A methionine sits at the end of a helix in a putative calcium-binding protein from Entamoeba, where the chain gives way to a loop. With nearby leucines and phenylalanines it forms an oily patch, the site for a 66-residue minibinder.

Target sequence: MPEDKPQGKTIEEFFAEIDLDNDGSVNADEYFSGVKMWRKDITDDDKPSQTLLFHLADLNDDGEIDIRQFARLIAILNRGFGKDIKSVFTAVFRLLDIKDQGKIGAPELERLLKKMGLQIESDDIEGFMDQVDQDLDGFITLKEFLAHFVKEPKDGQ

Starting binder: PSQEEREKLLLRANLTKFFLYMAMGKAYMSDEERRELIEEVKESRRKVKNPRIKRFFQQIIRALEQ

Here is the predicted structure of the unmutated complex.
Amino acid sequence: MPEDKPQGKTIEEFFAEIDLDNDGSVNADEYFSGVKMWRKDITDDDKPSQTLLFHLADLNDDGEIDIRQFARLIAILNRGFGKDIKSVFTAVFRLLDIKDQGKIGAPELERLLKKMGLQIESDDIEGFMDQVDQDLDGFITLKEFLAHFVKEPKDGQ
Amino acid sequence: PSQEEREKLLLRANLTKFFLYMAMGKAYMSDEERRELIEEVKESRRKVKNPRIKRFFQQIIRALEQ
Repeated sequence: MPEDKPQGKTIEEFFAEIDLDNDGSVNADEYFSGVKMWRKDITDDDKPSQTLLFHLADLNDDGEIDIRQFARLIAILNRGFGKDIKSVFTAVFRLLDIKDQGKIGAPELERLLKKMGLQIESDDIEGFMDQVDQDLDGFITLKEFLAHFVKEPKDGQ
Repeated sequence: PSQEEREKLLLRANLTKFFLYMAMGKAYMSDEERRELIEEVKESRRKVKNPRIKRFFQQIIRALEQ
């Protein structure tokens, strides 16, 4: 079974160690330094992906996460974070899917685009959803999301 | 596909590469490949008539140039 607790510590103990100013929240740098100590497979090459995941966990958009948001992020990583594109974007999807419904809509996609530095209006997002949402129900499943952002080899090639 | 649908598909392809670069960094795309993507996005923007789609391309260019 994979270890869920870094070095035998509870999530609360781990959070307290990386919360250097002891104010009940951690910033992206504290998070990344801490998760590298927690998971030996996470290295500096993972900083872009981990930073994106951190900012998606930051539901208040204030640059910091509290222990609840931290625990949620760690739980998502424990479900199968790897270094490959599919694993990273699976974690991205799960962080966007706050209610764990297995699907995301336009507001969740807008949040992702904004976190990546794009200032896009909700009406513009609906046009984009038409290209990703194959069944046109206004939602994107994990499978549809991965198919859009993870290139697959072409059939017959 | 319609003209508008073709323009949205072009945006999707460039946006996908942009997201992969922003999430994976140089592990996905070298500095030279990033510069090539910037030029590809600029050329794609010139071909697009829909002003909302042009705006998406402009934002991708700005983000890649930072």

Nothing here has been measured: the structures and all effects on binding are computed. The binder lays its first helix across the patch, while its third helix meets the target around Q119 to D124. Every edit is to the binder, and each design is built from and compared with the baseline, the best design so far.

What happens with F18R and F56E? Binder F18, on the first helix, rests against target L118, and F56, on the third, against I120 and D124.

Prediction: The pair is expected to impair binding, and the model cannot place the binder reliably. Putting charges beside oily side chains is a plausible cause, though either edit could be responsible.

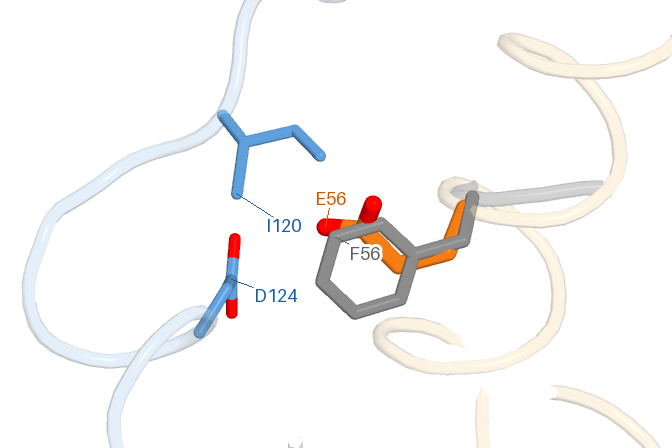
F56E, laid onto the earlier design's pose, with the old side chain gray, the new one orange and target I120 and D124 blue. Throughout, dashed lines are the polar contacts of just the one model drawn; the text follows the consensus of the predictions, so the two can differ.

How do F56H and Q59H fare? Both lie on the third helix, where F56 meets target I120 and D124, and Q59 hydrogen-bonds to the backbone of target Q119.

Prediction: The modelled interface deteriorates, leaving the binder's position uncertain. Histidine may be a poor substitute for phenylalanine's oily surface, glutamine's reach, or both.

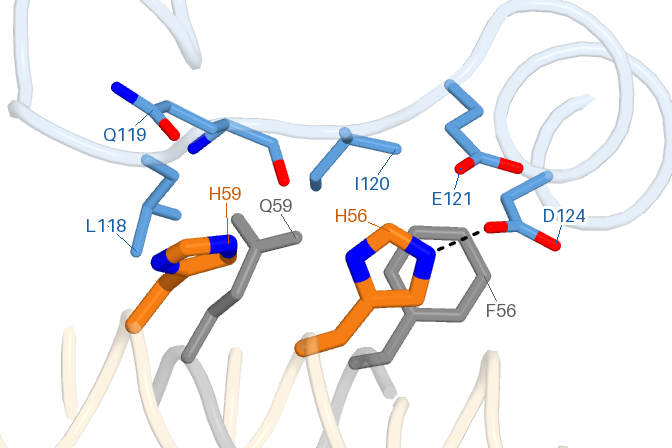
F56H and Q59H beside target L118 to E121 and D124.

Does Y28F make a difference? It removes the hydroxyl from a loop tyrosine that only grazes target I85.

Prediction: The edit is expected to be harmless, with no gain. F28 makes no lasting contact, which suggests the hydroxyl has little to do here.

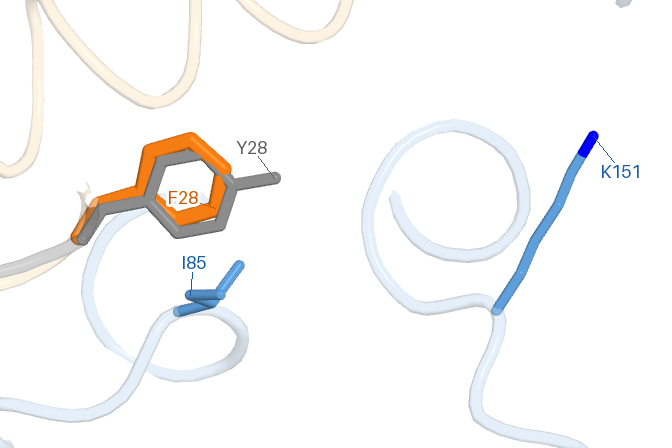
Y28F with target I85 and K151.

What about L9Y, F18M and I60T? Binder F18 leans on target L118, which I60 brushes from the third helix, while L9, on the first, just reaches target Q131.

Prediction: Together they diminish computed binding, and no dependable pose emerges. Thinner cover for target L118 may be the reason. The starting design remains the baseline.

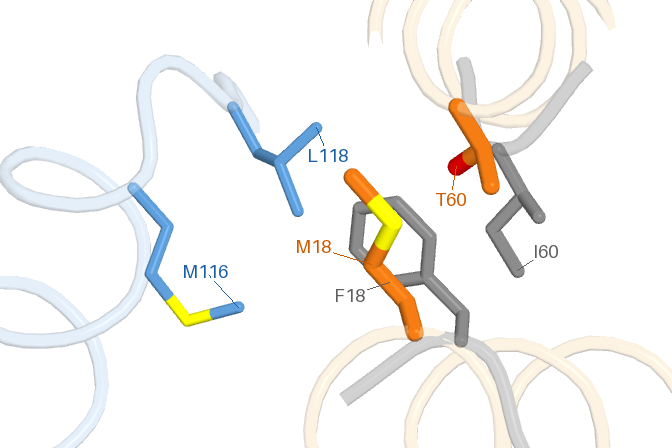
F18M and I60T near target M116 and L118.

What does F19M do? In the binder's first helix, F19 sits among target F89, L113, M116 and F149.

Prediction: The modelled interface improves greatly, and this becomes the baseline. M19 trades target F89 for L112 and keeps the rest. Binder R12, L15 and Y28 gain contacts with target F128, L113 and I85, respectively. A flexible side chain probably fits this hollow better than a rigid ring, letting the helix settle.

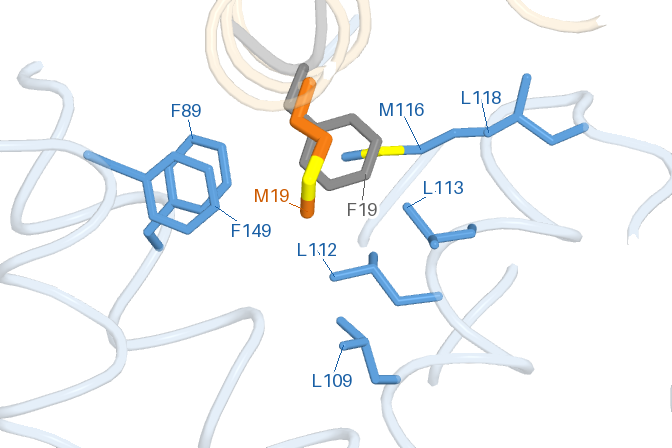
F19M among target F89, L112, L113, M116 and F149.

How does the target receive M22R and F56V? Binder M22, on the first helix, lies against target M116, and F56 against I120 and D124.

Prediction: The pair is expected to boost binding, and both edits are carried forward. R22 still touches M116 and adds a hydrogen bond to its backbone, while V56 keeps only D124. Binder L11 gains target F128, and Y28 loosens from I85. The new bond or the reduced bulk at 56 could explain the gain.

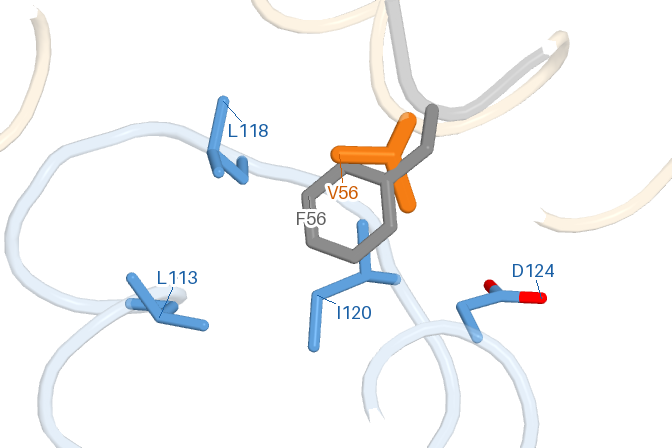
F56V with target L113, L118, I120 and D124.

What follows from L15F? This first-helix leucine nestles against target L113 and F128.

Prediction: The edit is modelled as severely damaging. F15 touches the same partners, but binder L11 loses F128, even as R52 gains a salt bridge to target D124. The contacts say little about so large a loss; the ring may simply be too bulky.

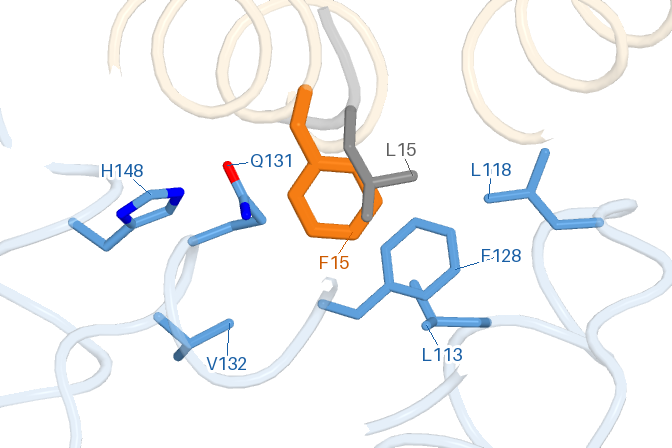
L15F among target L113, L118, F128 and H148.

Does R12Y change anything? Binder R12, on the first helix, contacts target F128 and Q131 and hydrogen-bonds to H148.

Prediction: The swap is expected to be tolerated, and the baseline stays. Y12 gives up H148 and lies over target G127, F128 and Q131, while binder L11 shifts from F128 to D124. Ring packing may offset the lost bond.

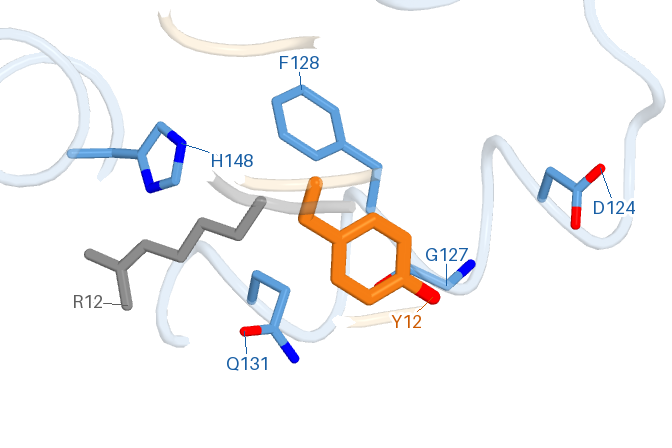
R12Y beside target G127, F128, Q131 and H148.

And Y28W? The binder's loop tyrosine is again only skimming target I85.

Prediction: Computed binding is essentially unchanged, so tyrosine stays. W28 reaches target I85 and K154, with a backbone hydrogen bond to the latter, but contacts at this edge seem to count for little.

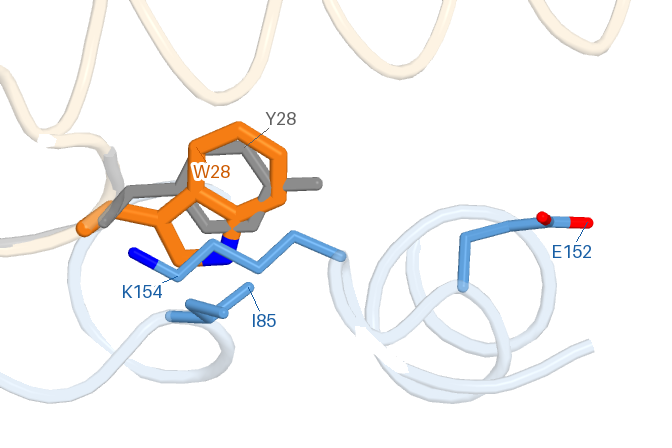
Y28W near target I85, E152 and K154.

What if R12Y comes with R22M? The two arginines hydrogen-bond to target H148 and the backbone of M116, respectively.

Prediction: The pair is modelled as harmless, leaving the baseline in place. Both bonds go, but Y12 covers target G127, F128 and Q131, and M22 still touches M116. Neither bond appears essential.

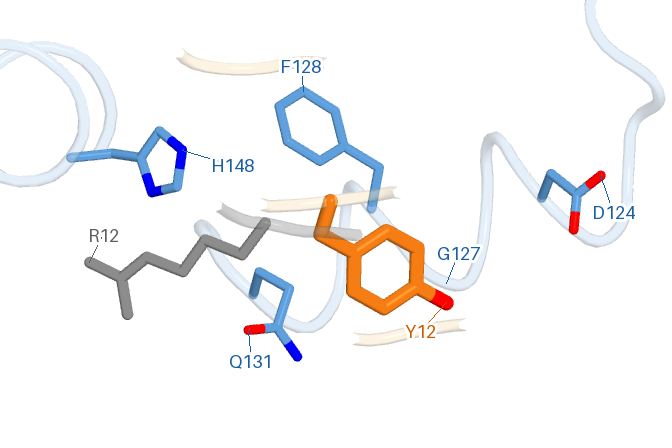
R12Y with target D124, G127, F128, Q131 and H148.

Where do R12M and L15Y lead? Binder R12 meets target F128, Q131 and H148, and L15, a helical turn away, meets L113 and F128.

Prediction: The modelled interface deteriorates sharply, with no trustworthy placement for the binder. Given L15F, another ring at 15 is the likelier culprit, although this design cannot separate the edits.

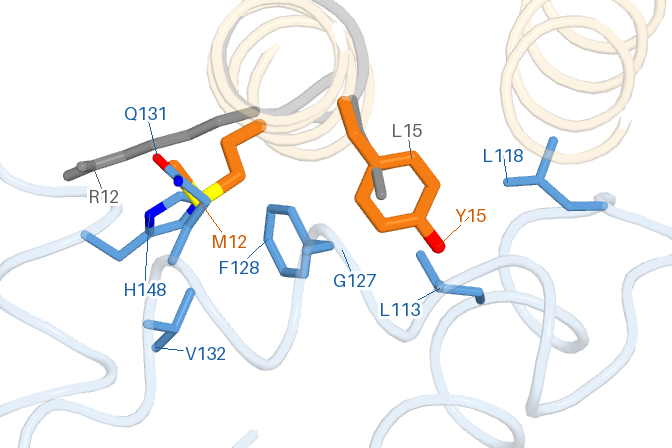
R12M and L15Y, laid onto the earlier design's pose, near target L113, F128 and H148.

How about F18W, M24A and Q59V? Binder F18 touches target M116 and L118, M24 ends the first helix against I85 and V88, and Q59 bonds to the Q119 backbone.

Prediction: The trio is expected to be very harmful, and the pose becomes unreliable. Crowding at 18, lost packing at 24 and the missing hydrogen bond at 59 could each contribute.

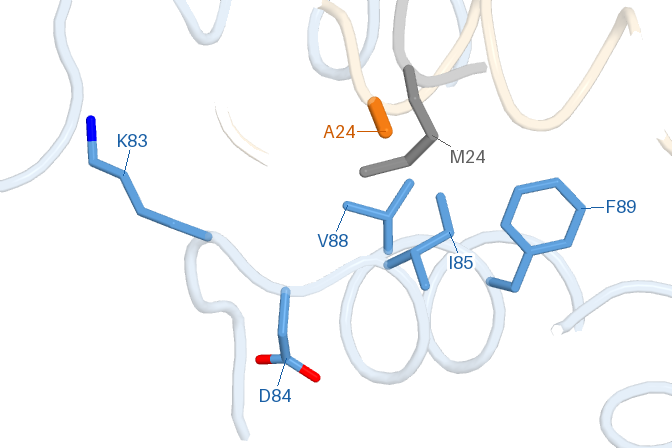
M24A beside target D84, I85, V88 and F89.

What comes of K8R, L9F and R12A, early in the first helix? K8 forms a salt bridge with target D130, L9 grazes Q131, and R12 contacts F128, Q131 and H148.

Prediction: The set is modelled as tolerated and is not kept. R8 preserves the salt bridge, F9 remains marginal, and A12 still touches F128 and Q131. Position 12 apparently does not need a long side chain.

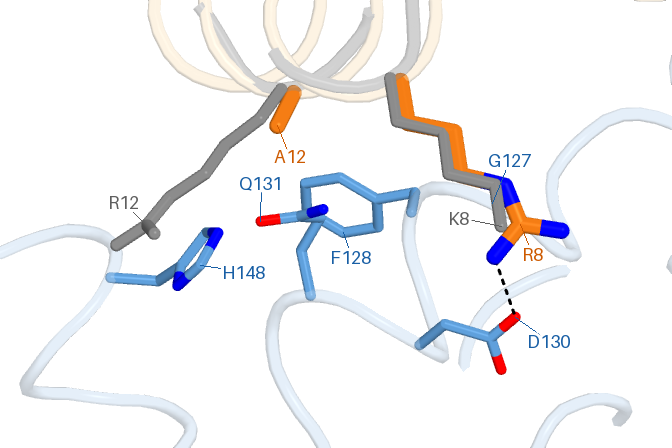
R12A and K8R with target G127, F128, D130, Q131 and H148.

What is the effect of T16G, L20F and Q59L? On the first helix, T16 hydrogen-bonds to target H148 and L20 presses against I85, F89 and F149. Q59 holds the target's Q119 backbone.

Prediction: These edits are expected to diminish binding. G16 loses its bond, F20 retains only I85, and L59 swaps its bond for packing along target L118 to I120. Any of these losses may matter, and glycine can also loosen a helix.

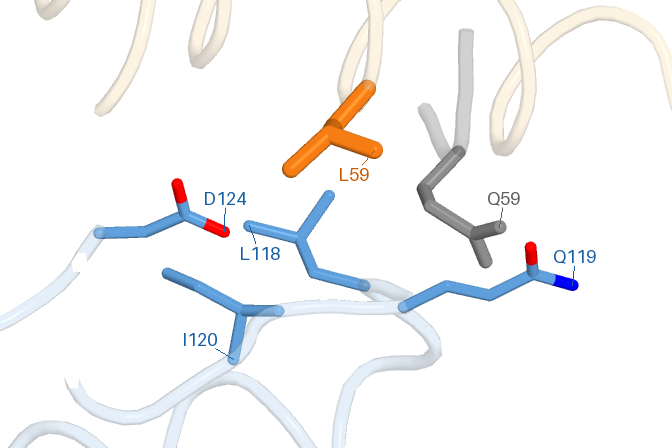
Q59L beside target L118, Q119, I120 and D124.

How do R12Y, L37F and V56T combine? Binder R12 contacts target F128, Q131 and H148, V56 touches D124, and L37, on the second helix, has no regular partner on the target.

Prediction: The combination is modelled as advantageous and becomes the baseline. Y12 lies over target G127, F128 and Q131, T56 moves to I120, and binder M24 gains target D84. F37 stays off the interface. Since R12Y alone is neutral, the contacts offer no clear explanation.

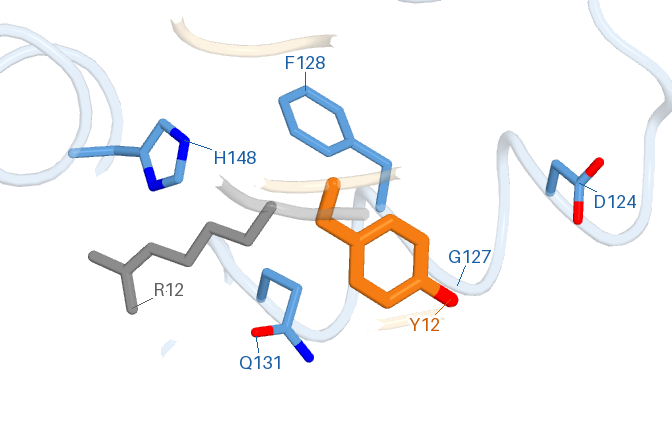
R12Y among target D124, G127, F128, Q131 and H148.

What does L15E bring? In this baseline, binder L15 rests on target F128.

Prediction: It is expected to impair binding severely, and the model finds no convincing arrangement. Burying a negative charge among oily residues probably costs too much.

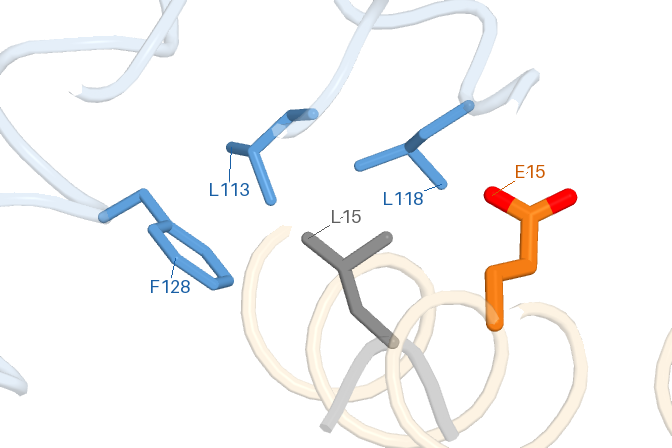
L15E with target L113, L118 and F128.

What happens with F18Y, A23S and G25I? Binder F18 touches target L118. A23, late in the first helix, meets target F89 and shares a backbone hydrogen bond with S49, while G25, in the following loop, brushes P48.

Prediction: The modelled interface deteriorates badly. Y18 bonds to the target's M116 backbone and I25 contacts P48, but S23 loses the S49 bond, and the third helix sheds contacts with target L118, I120 and D124. Larger side chains may tilt the binder.

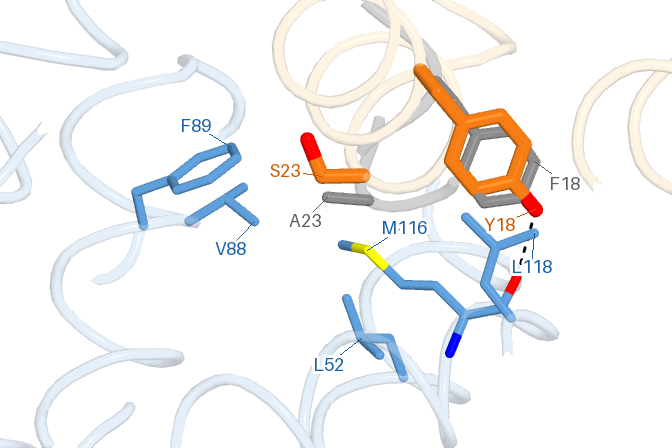
A23S and F18Y near target L52, V88, F89, M116 and L118.

Do Y12F and Q59L matter? Binder Y12 covers target G127, F128 and Q131, while Q59 touches L118 and bonds to the Q119 backbone.

Prediction: The pair is expected to be harmful. F12 keeps the same partners, but L59 only skims the target's loop, making the lost hydrogen bond the likelier cause.

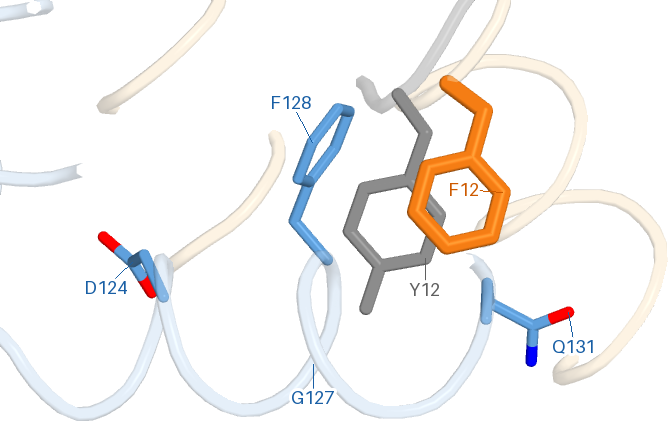
Y12F beside target D124, G127, F128 and Q131.

What about R22M with T56V? Binder R22 bonds to the backbone of target M116, and T56 sits against I120.

Prediction: Computed binding holds about level, and the baseline stands. M22 still touches M116 and V56 touches I120, suggesting that packing is enough at both positions.

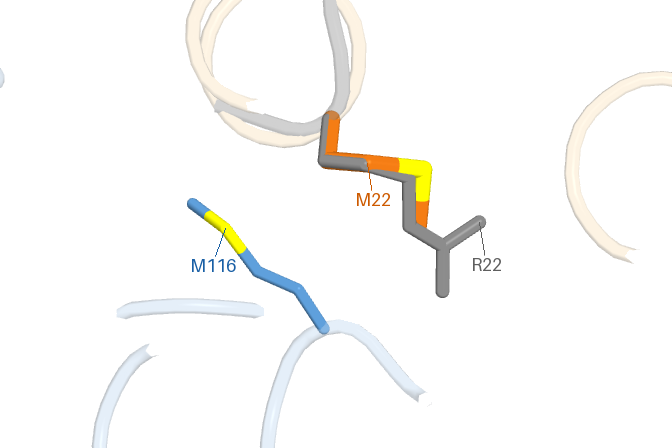
R22M next to target M116.

The best design overall carries R12Y, F19M, M22R, L37F and F56T, and is predicted to bind far better than the start.

Final binder: PSQEEREKLLLYANLTKFMLYRAMGKAYMSDEERREFIEEVKESRRKVKNPRIKRTFQQIIRALEQ

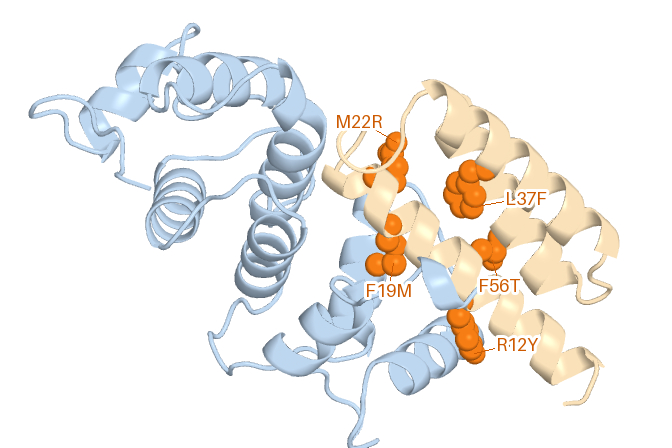
The final complex, with the target pale blue, the binder pale orange and side chains that differ from the start as orange spheres.

For this target, the predictions favor a first helix whose oily side chains fit without crowding. The clearest preferences are methionine over phenylalanine at binder position 19, among target L112, L113, M116 and F149, and leucine at 15, against target F128. Rings and negative charge are best avoided at 15.

They also favor keeping binder T16, F18, L20, A23, M24 and Q59, though that evidence comes only from combined edits. F18, L20 and M24 supply hydrophobic cover, T16 bonds to target H148, and small A23 and polar Q59 bond to the target's backbone at S49 and Q119. A compact valine or threonine suits binder position 56. There is more freedom at 12, at 22, which takes arginine or methionine, and at 28, where the choice of aromatic ring makes little predicted difference.